Scientist: A glutamate stands beside a cluster of phenylalanines at this site on the target, a FOG GGDEF domain from Bacillaceae.

The target sequence is: MELISGFAVGVGLTILIYRSRLKRFHDHEPNEQEQRIVRLVEDSKDIVYYYQVKPEFKFKYISPSLDLYLGPGVVKAAMENPFDCFERSHPDDVDHLHNKVTGNLDYSKPILQRWLGPDGRYLWFEEHASPVYEDGQLVAVQGIIRNIDEKIQLQKDLEYRIYHDALTGIYNRQYFEQKAAFFNIKKNSPIAIILCDLDNLKMMNDSFGHKQGDRLLIETAKLLKSFSSDNISVSRIGGDEFAILLADKKEESVSDLINFIESSIALFNMDKQEYKIEISIGYAYSNRSIGKMDELLSIADANMYRVKRRKKEYTYGL

The starting minibinder is: MKKRVFKSSFDDEGNLVISLHAEDENGNRYVLRKRLPSGDDYTPDEVFDAYLELKPRGAEILR

The predicted pose of the binder on its target:
Amino acid sequence: MELISGFAVGVGLTILIYRSRLKRFHDHEPNEQEQRIVRLVEDSKDIVYYYQVKPEFKFKYISPSLDLYLGPGVVKAAMENPFDCFERSHPDDVDHLHNKVTGNLDYSKPILQRWLGPDGRYLWFEEHASPVYEDGQLVAVQGIIRNIDEKIQLQKDLEYRIYHDALTGIYNRQYFEQKAAFFNIKKNSPIAIILCDLDNLKMMNDSFGHKQGDRLLIETAKLLKSFSSDNISVSRIGGDEFAILLADKKEESVSDLINFIESSIALFNMDKQEYKIEISIGYAYSNRSIGKMDELLSIADANMYRVKRRKKEYTYGL
Amino acid sequence: MKKRVFKSSFDDEGNLVISLHAEDENGNRYVLRKRLPSGDDYTPDEVFDAYLELKPRGAEILR
């Protein structure tokens, strides 16, 4: 793909530069193949350019498509003012721009840069540039520039979906498993796993429909997430199950966190007459995490089940 | 309305001159110039450095 684009850019730029010079002599008869190449270049949403740096800084060509991204009149301004596009560059990109126009850049790598758009926000572009030398001296830079804002957003959206629960917006099972594996293999740390299971989700769904069950899940996730920090991650790992990973803390901190969660549930339930959050909590702690995470998960699960079973026995007088 | 435009030109002696043309909100016009070393000895680095030198000076005038 890029090799074909580089060849097409070189041919297209040569023809466009010659056409610009030939117009001064009123020779307007390019052959049909040259017309097709020019149309291909100019119909592209990619921006093709040739920027002379000797004898003076000057755009010799820049695609009309630049106006599609930066607004009307930008191509004209750039052709008339050799520093106009420098003025549109993000301040953090100025050194990279300097290296590009002076020959002090590894042109084999793509260039990421930001240009100021018409609404005052910066747009991301990826550029593949080639230096032009005459007698060992840099005389121009040419290239193809592509807007990549949609690609960046899509990549961020996909990365978000990989690690977040679609209903609740908190971390999902994949995130929890990745973090657990990290502490099991890569980083030894004091660690706790806290498992939480909603006691009444099935009854809520059966009695009031799935929308009410979804609301219960969302409110529970919101409450639990409120305790998140650099050391505390909250994940939904099943339909009615949540997991909390607490790192780099003493066991007393785990007990304190569980007490805060239970107090917050009690406060929530006092204010909410439509439905109540009822959860069973079990935890496991180790002052060292390497090789321990599967064991800790099993212990937390068993402890959570014990709490859940005790609630059923109390309810039935057993 | 504040405006600024950078230009390049050659003077009567053939030197490359980088200039900043600025206009403040009252319509007052300013021109800042940087002449580069004579002949064909200037480099793209020197042209860019002239631009970078004039940029903050123009901003200070328009403040």

Colleague: Every structure and every verdict on binding here comes from computation, with no experimental measurement behind it.

Scientist: The first trial is F6P/S8L, in the binder's first strand. Phe6 rests against target Phe83 and Glu87, and Ser8 hydrogen-bonds to target Glu56. Is predicted binding stronger or weaker?

Colleague: Far weaker, so the start remains the baseline. The variant has no reliable placement on the target. Proline may disrupt the strand while removing an aromatic contact, and leucine cannot make serine's side-chain bond, but their effects are not separated.

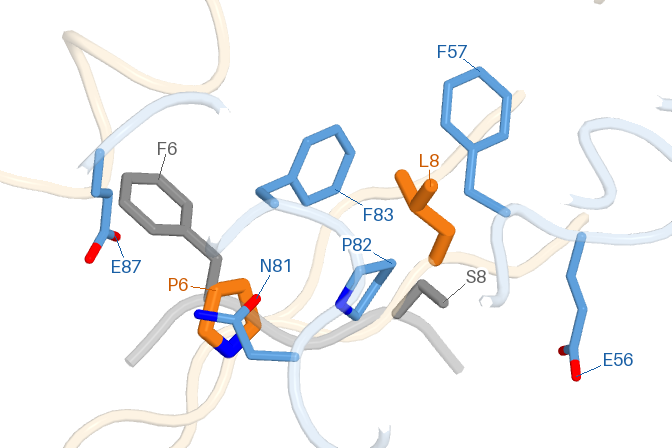
F6P/S8L near target Glu56, Phe83 and Glu87, with old side chains gray, new ones orange and target residues blue. Here and below, any dashes link polar atoms that lie close in one sampled model; the text goes by what most predictions agree on, which may be fewer bonds.

Scientist: In L16E/Y51N, Leu16 on the binder's second strand grazes target Pro55 and Glu56. Tyr51, on its helix, lies against target Phe83, Phe86 and Glu87 and hydrogen-bonds to that glutamate. Up, down or flat for modelled binding?

Colleague: Sharply down, and the baseline stays. The binding arrangement becomes uncertain. Asparagine probably cannot cover the phenylalanines as a ring does, and the new glutamate may repel target Glu56.

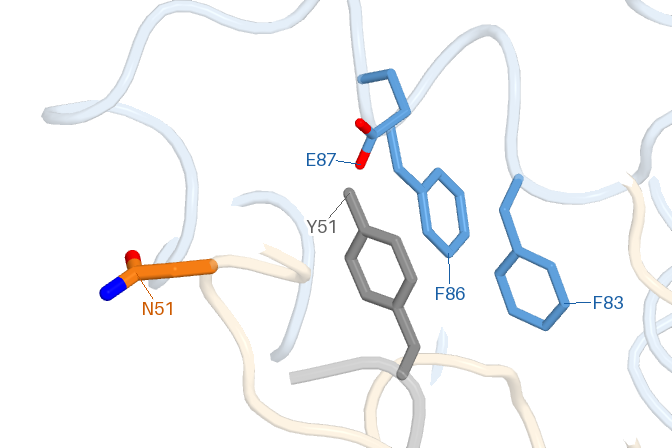
Y51N overlaid on the earlier design's pose, beside target Phe83, Phe86 and Glu87.

Scientist: H21Y/D45E changes binder His21, a second-strand residue without lasting target contact, and helix residue Asp45, which hydrogen-bonds to target His98 and touches Thr102. Does it strengthen or weaken the predicted complex?

Colleague: Neither; it comes out about equal and is not kept. Binder Tyr21 stays uninvolved, while Glu45 leans on target His98 and Thr102 without the hydrogen bond. The longer acid seems to trade one contact for another.

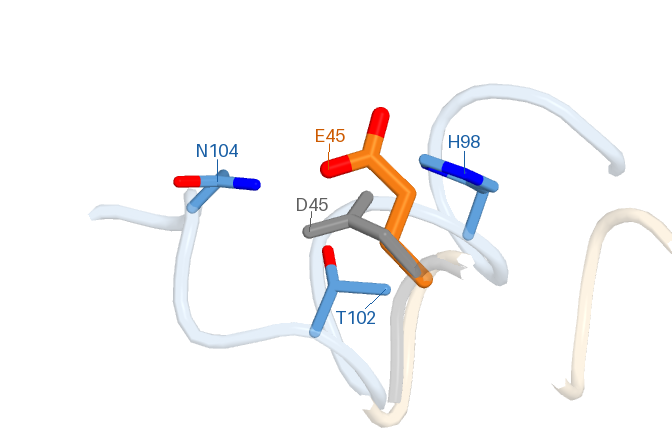
D45E with target His98, Thr102 and Asn104.

Scientist: In R4K/V47Q, the binder's first-strand Arg4 forms a salt bridge with target Glu87, and Val47, on its helix, meets target Phe57 and Phe83. Is expected binding better, worse or the same as the baseline?

Colleague: Better, and both substitutions carry forward. Binder Gln47 hydrogen-bonds to the backbone of target Val53, Pro55 and Phe57 and sits against Glu56 and Phe57. Binder Lys4 makes no steady contact, Ser8 and Tyr42 lose bonds to target Glu56 and Lys54 respectively, and binder Leu16 settles against Glu56. Glutamine's amide both donates and accepts hydrogen bonds, so its fit to this target loop plausibly outweighs the losses, though it is not tested alone.

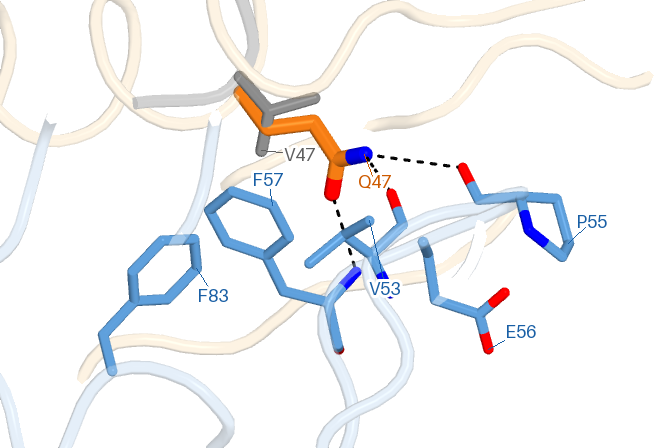
V47Q among target Val53, Pro55, Glu56, Phe57 and Phe83.

Scientist: Next is F6Y/D45E. Binder Phe6 touches target Phe83 and Glu87, with a backbone hydrogen bond to Asn81, while binder Asp45 still engages target His98 and Thr102. Which word fits the predicted binding, stronger or weaker?

Colleague: Stronger, making this the baseline. Tyr6 keeps the ring contacts, and Glu45 hydrogen-bonds to target His98. Binder Lys4 gains a salt bridge to target Glu87, and binder Phe10 meets target Pro55. The first strand may sit better. D45E's earlier neutral showing points toward Tyr6, but that came with another partner and baseline, so credit remains uncertain.

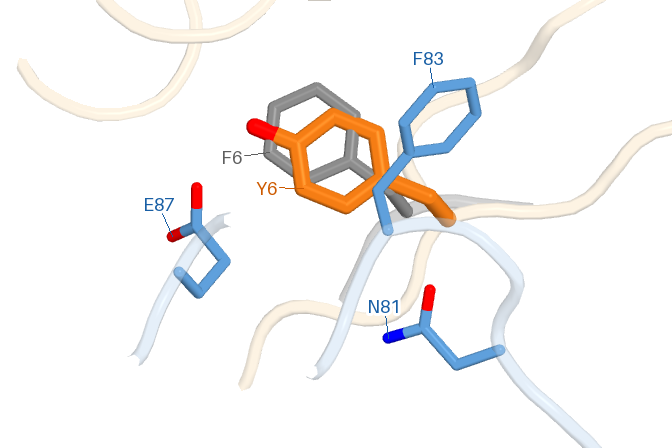
F6Y beside target Asn81, Phe83 and Glu87.

Scientist: L16F/F48Y changes binder Leu16, against target Glu56, and the binder helix's Phe48, in a pocket of target Phe86, Val94, Leu97, His98 and Val101. Does computed binding go up, go down or stay flat?

Colleague: Far down, so neither is kept. Phe16 still touches Glu56, but Tyr48 retains only target Phe86 and His98. Binder Tyr42 gains contacts with the target loop, while binder Tyr6 and Phe10 each lose some packing. A likely cause is the cost of burying a hydroxyl among greasy side chains, although Phe16 may contribute.

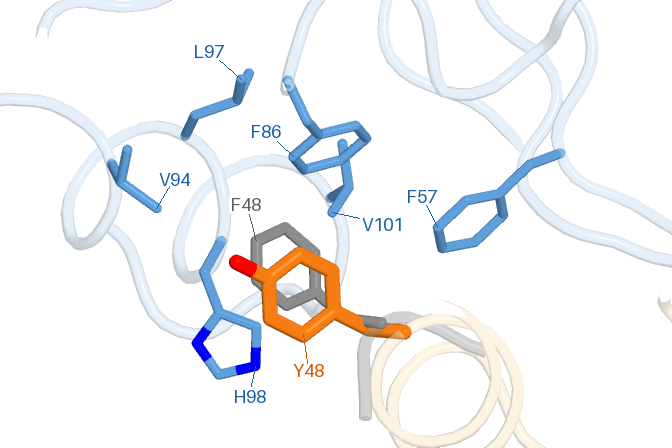
F48Y with target Phe86, Val94, Leu97, His98 and Val101.

Scientist: In S8T/E46D/F48W/D49N, binder Ser8 touches target Glu56, Phe48 occupies that pocket, and its helix neighbours Glu46 and Asp49 have no persistent target contact. Is the modelled complex strengthened or weakened?

Colleague: Strengthened, and all four join the baseline. Trp48 reaches the whole pocket lining, Thr8 still meets Glu56, and Asp46 and Asn49 remain uninvolved. Binder Glu45 adds packing against target His98 and Thr102. Tryptophan's larger, mostly nonpolar ring may fill the pocket better without tyrosine's projecting hydroxyl, but the other substitutions could share the gain.

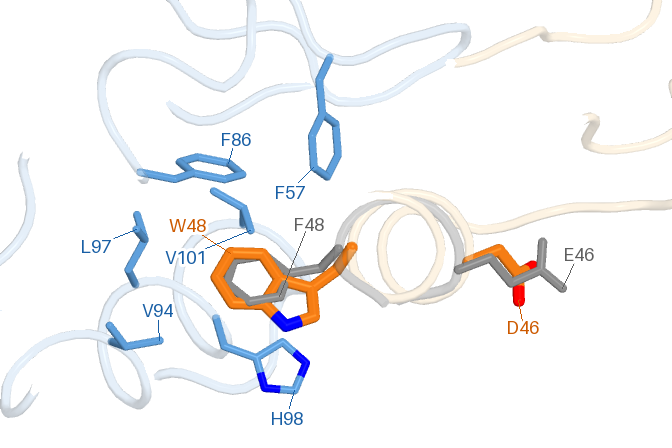
F48W/E46D, with target Phe86, Val94, Leu97, His98 and Val101.

Scientist: Q47M/Y51Q replaces binder Gln47, bonded to the target loop's backbone, and Tyr51, against target Phe83, Phe86 and Glu87. Better, worse or the same in the prediction?

Colleague: Much worse, leaving the baseline unchanged. No convincing complex emerges. Methionine cannot reproduce the amide's bonds and glutamine lacks tyrosine's flat ring, so both anchors probably suffer.

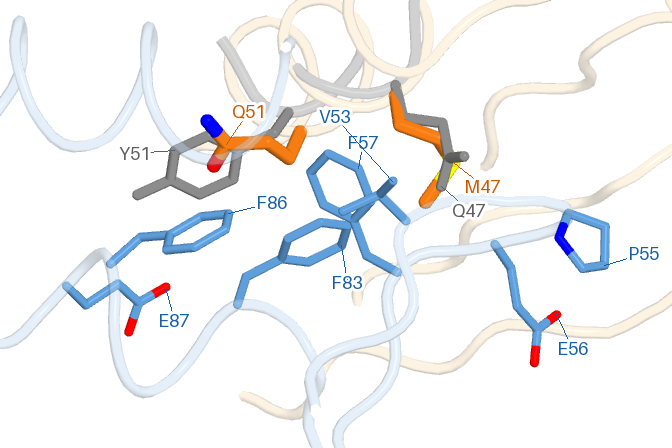
Q47M/Y51Q near target Val53, Pro55, Phe57, Phe83, Phe86 and Glu87.

Scientist: M1G/P37Y changes two binder loop residues, neither in steady contact with the target. Is binding expected to be stronger or weaker?

Colleague: Stronger, and both are retained. Neither Gly1 nor Tyr37 engages the target. Binder Tyr6 loses a backbone bond to target Asn81, and binder Thr8 leaves target Glu56. The contacts do not explain this gain.

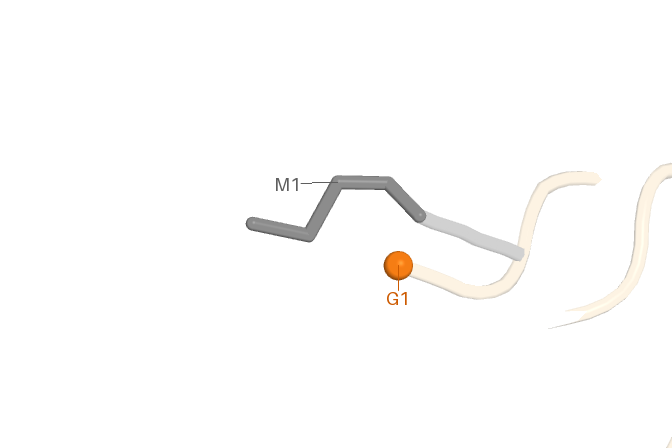
M1G, with no target residue near enough to be drawn.

Scientist: Consider Y6R/L16Y/Y42F/P44V. Binder Tyr6 touches target Phe83 and Glu87, and binder Leu16 touches target Glu56. The binder's loop residue Tyr42 hydrogen-bonds to the backbone of target Pro55, and its helix residue Pro44 nestles against target Val53, Phe57 and Thr102. Predicted binding: up, down or flat?

Colleague: Steeply down, and the baseline holds. There is no trustworthy pose to inspect. Losing Tyr6's ring, Tyr42's hydroxyl or proline's rigid shape could each matter, as could extra bulk at binder position 16.

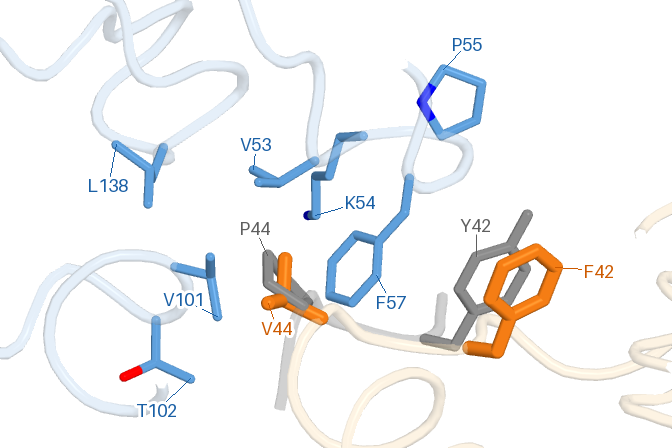
P44V/Y42F near target Val53, Lys54, Pro55, Phe57 and Thr102.

Scientist: In V5I/Y6K/Y51F/K55Q, the binder's first-strand Val5 touches target Asn81. Both tyrosines meet target Phe83 and Glu87, and Lys55, on the binder helix, forms a salt bridge with Glu87. Does this strengthen or weaken the computed complex?

Colleague: It weakens it, so none carries forward. Lys6 pairs with target Glu87, but binder Lys4 loses that pairing, and Ile5 and Gln55 make no lasting contact. Phe51 now meets target Phe57, Pro82 and Phe83, leaving Phe86 and Glu87. That suggests tyrosine's hydroxyl helps position the ring, though the lost salt bridges may matter too.

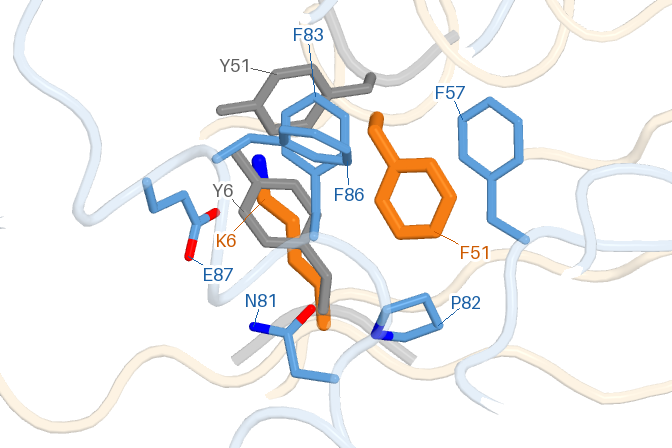
Y51F/Y6K with target Phe57, Pro82, Phe83, Phe86 and Glu87.

Scientist: V5T/Y6Q/D41Y/W48L alters binder Val5 and Tyr6, with those same contacts, and the pocket-filling Trp48. It also changes binder loop residue Asp41, which only brushes target Lys54 and Gln137. Is modelled binding better, worse or the same?

Colleague: Far worse, and the baseline stands. The binder finds no dependable position. Leucine may underfill the pocket while glutamine removes a ring from target Phe83, but no single substitution can be blamed.

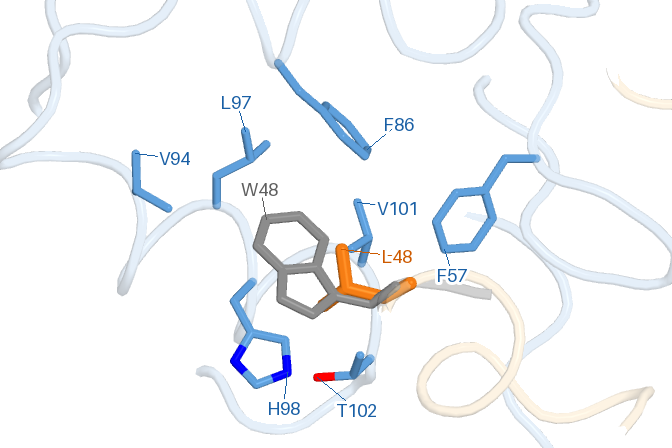
W48L overlaid on the earlier design's pose, among target Phe86, Val94, Leu97, His98 and Val101.

Scientist: Y6R/L16D/E45D/Y51F changes both binder tyrosines beside target Phe83 and Glu87, binder Leu16 against target Glu56, and binder Glu45 at target His98 and Thr102. Stronger or weaker, as predicted?

Colleague: Much weaker, so it is set aside. The interface cannot be placed with confidence. Binder Asp45 and Phe51 each appear in earlier designs that keep a pose, so suspicion leans toward Arg6, toward Asp16 bringing negative charge near target Glu56, or toward the combination.

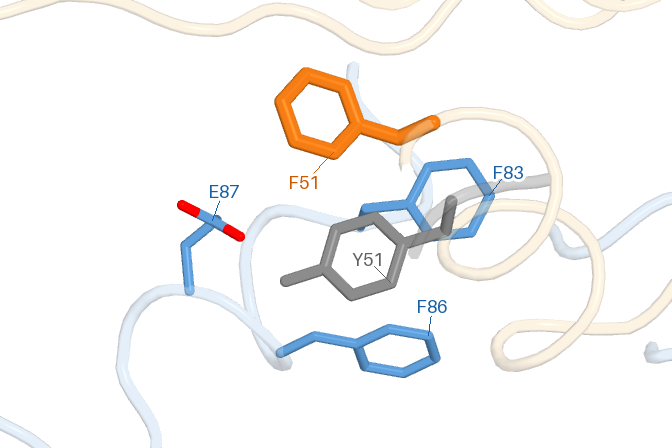
Y51F overlaid on the earlier design's pose, beside target Phe83, Phe86 and Glu87.

Scientist: P44E/Y51K replaces binder Pro44, against target Val53, Phe57 and Thr102, and binder Tyr51, against target Phe83, Phe86 and Glu87. Is expected binding up, down or flat?

Colleague: Down by a wide margin, and neither is kept. No clear bound arrangement remains. Lysine could in principle pair with Glu87, but both substitutions put charges on largely nonpolar patches, which probably costs more.

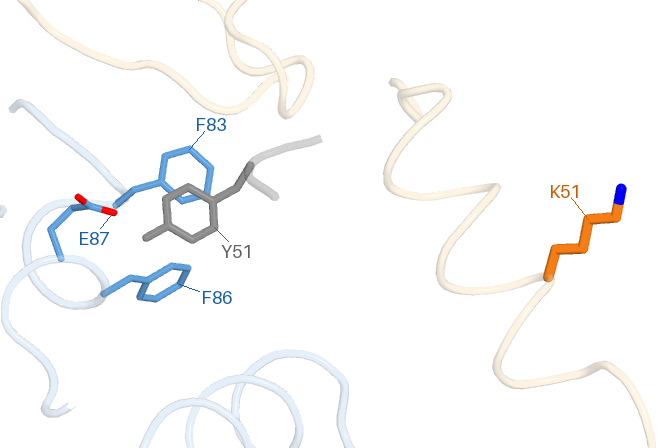
Y51K overlaid on the earlier design's pose, with target Phe83, Phe86 and Glu87.

Scientist: Which design is best overall?

Colleague: The one carrying M1G/R4K/F6Y/S8T/P37Y/D45E/E46D/V47Q/F48W/D49N. It is predicted to bind far better than the start, with a confidently modelled interface.

Its sequence is: GKKKVYKTSFDDEGNLVISLHAEDENGNRYVLRKRLYSGDDYTPEDQWNAYLELKPRGAEILR

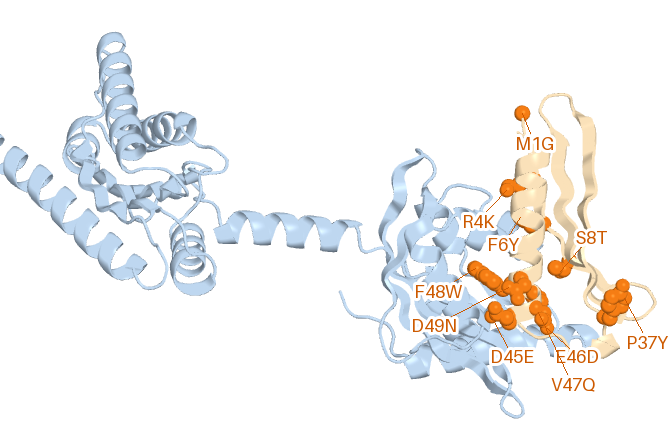
The whole final complex, with the target pale blue, the binder pale orange and side chains that differ from the start as orange spheres.

Scientist: What does this target want from a binder?

Colleague: The predictions favor a binder helix with three main anchors: a large, mostly nonpolar ring at 48 for the pocket between target Phe86 and Val101, glutamine at 47 for the target backbone from Val53 to Phe57, and tyrosine at 51 to cover target Phe83 and Phe86 while bonding to Glu87. Around them, the best binder has an aromatic ring at 6, lysines at 4 and 55 for target Glu87, a compact proline at 44, and an acid at 45 for target His98.

Because substitutions come in groups, the cautions are inferences. The predictions disfavor proline at binder position 6, acids at 16 or 44, tyrosine or leucine at 48, and giving up the amide at 47 or the tyrosine at 51.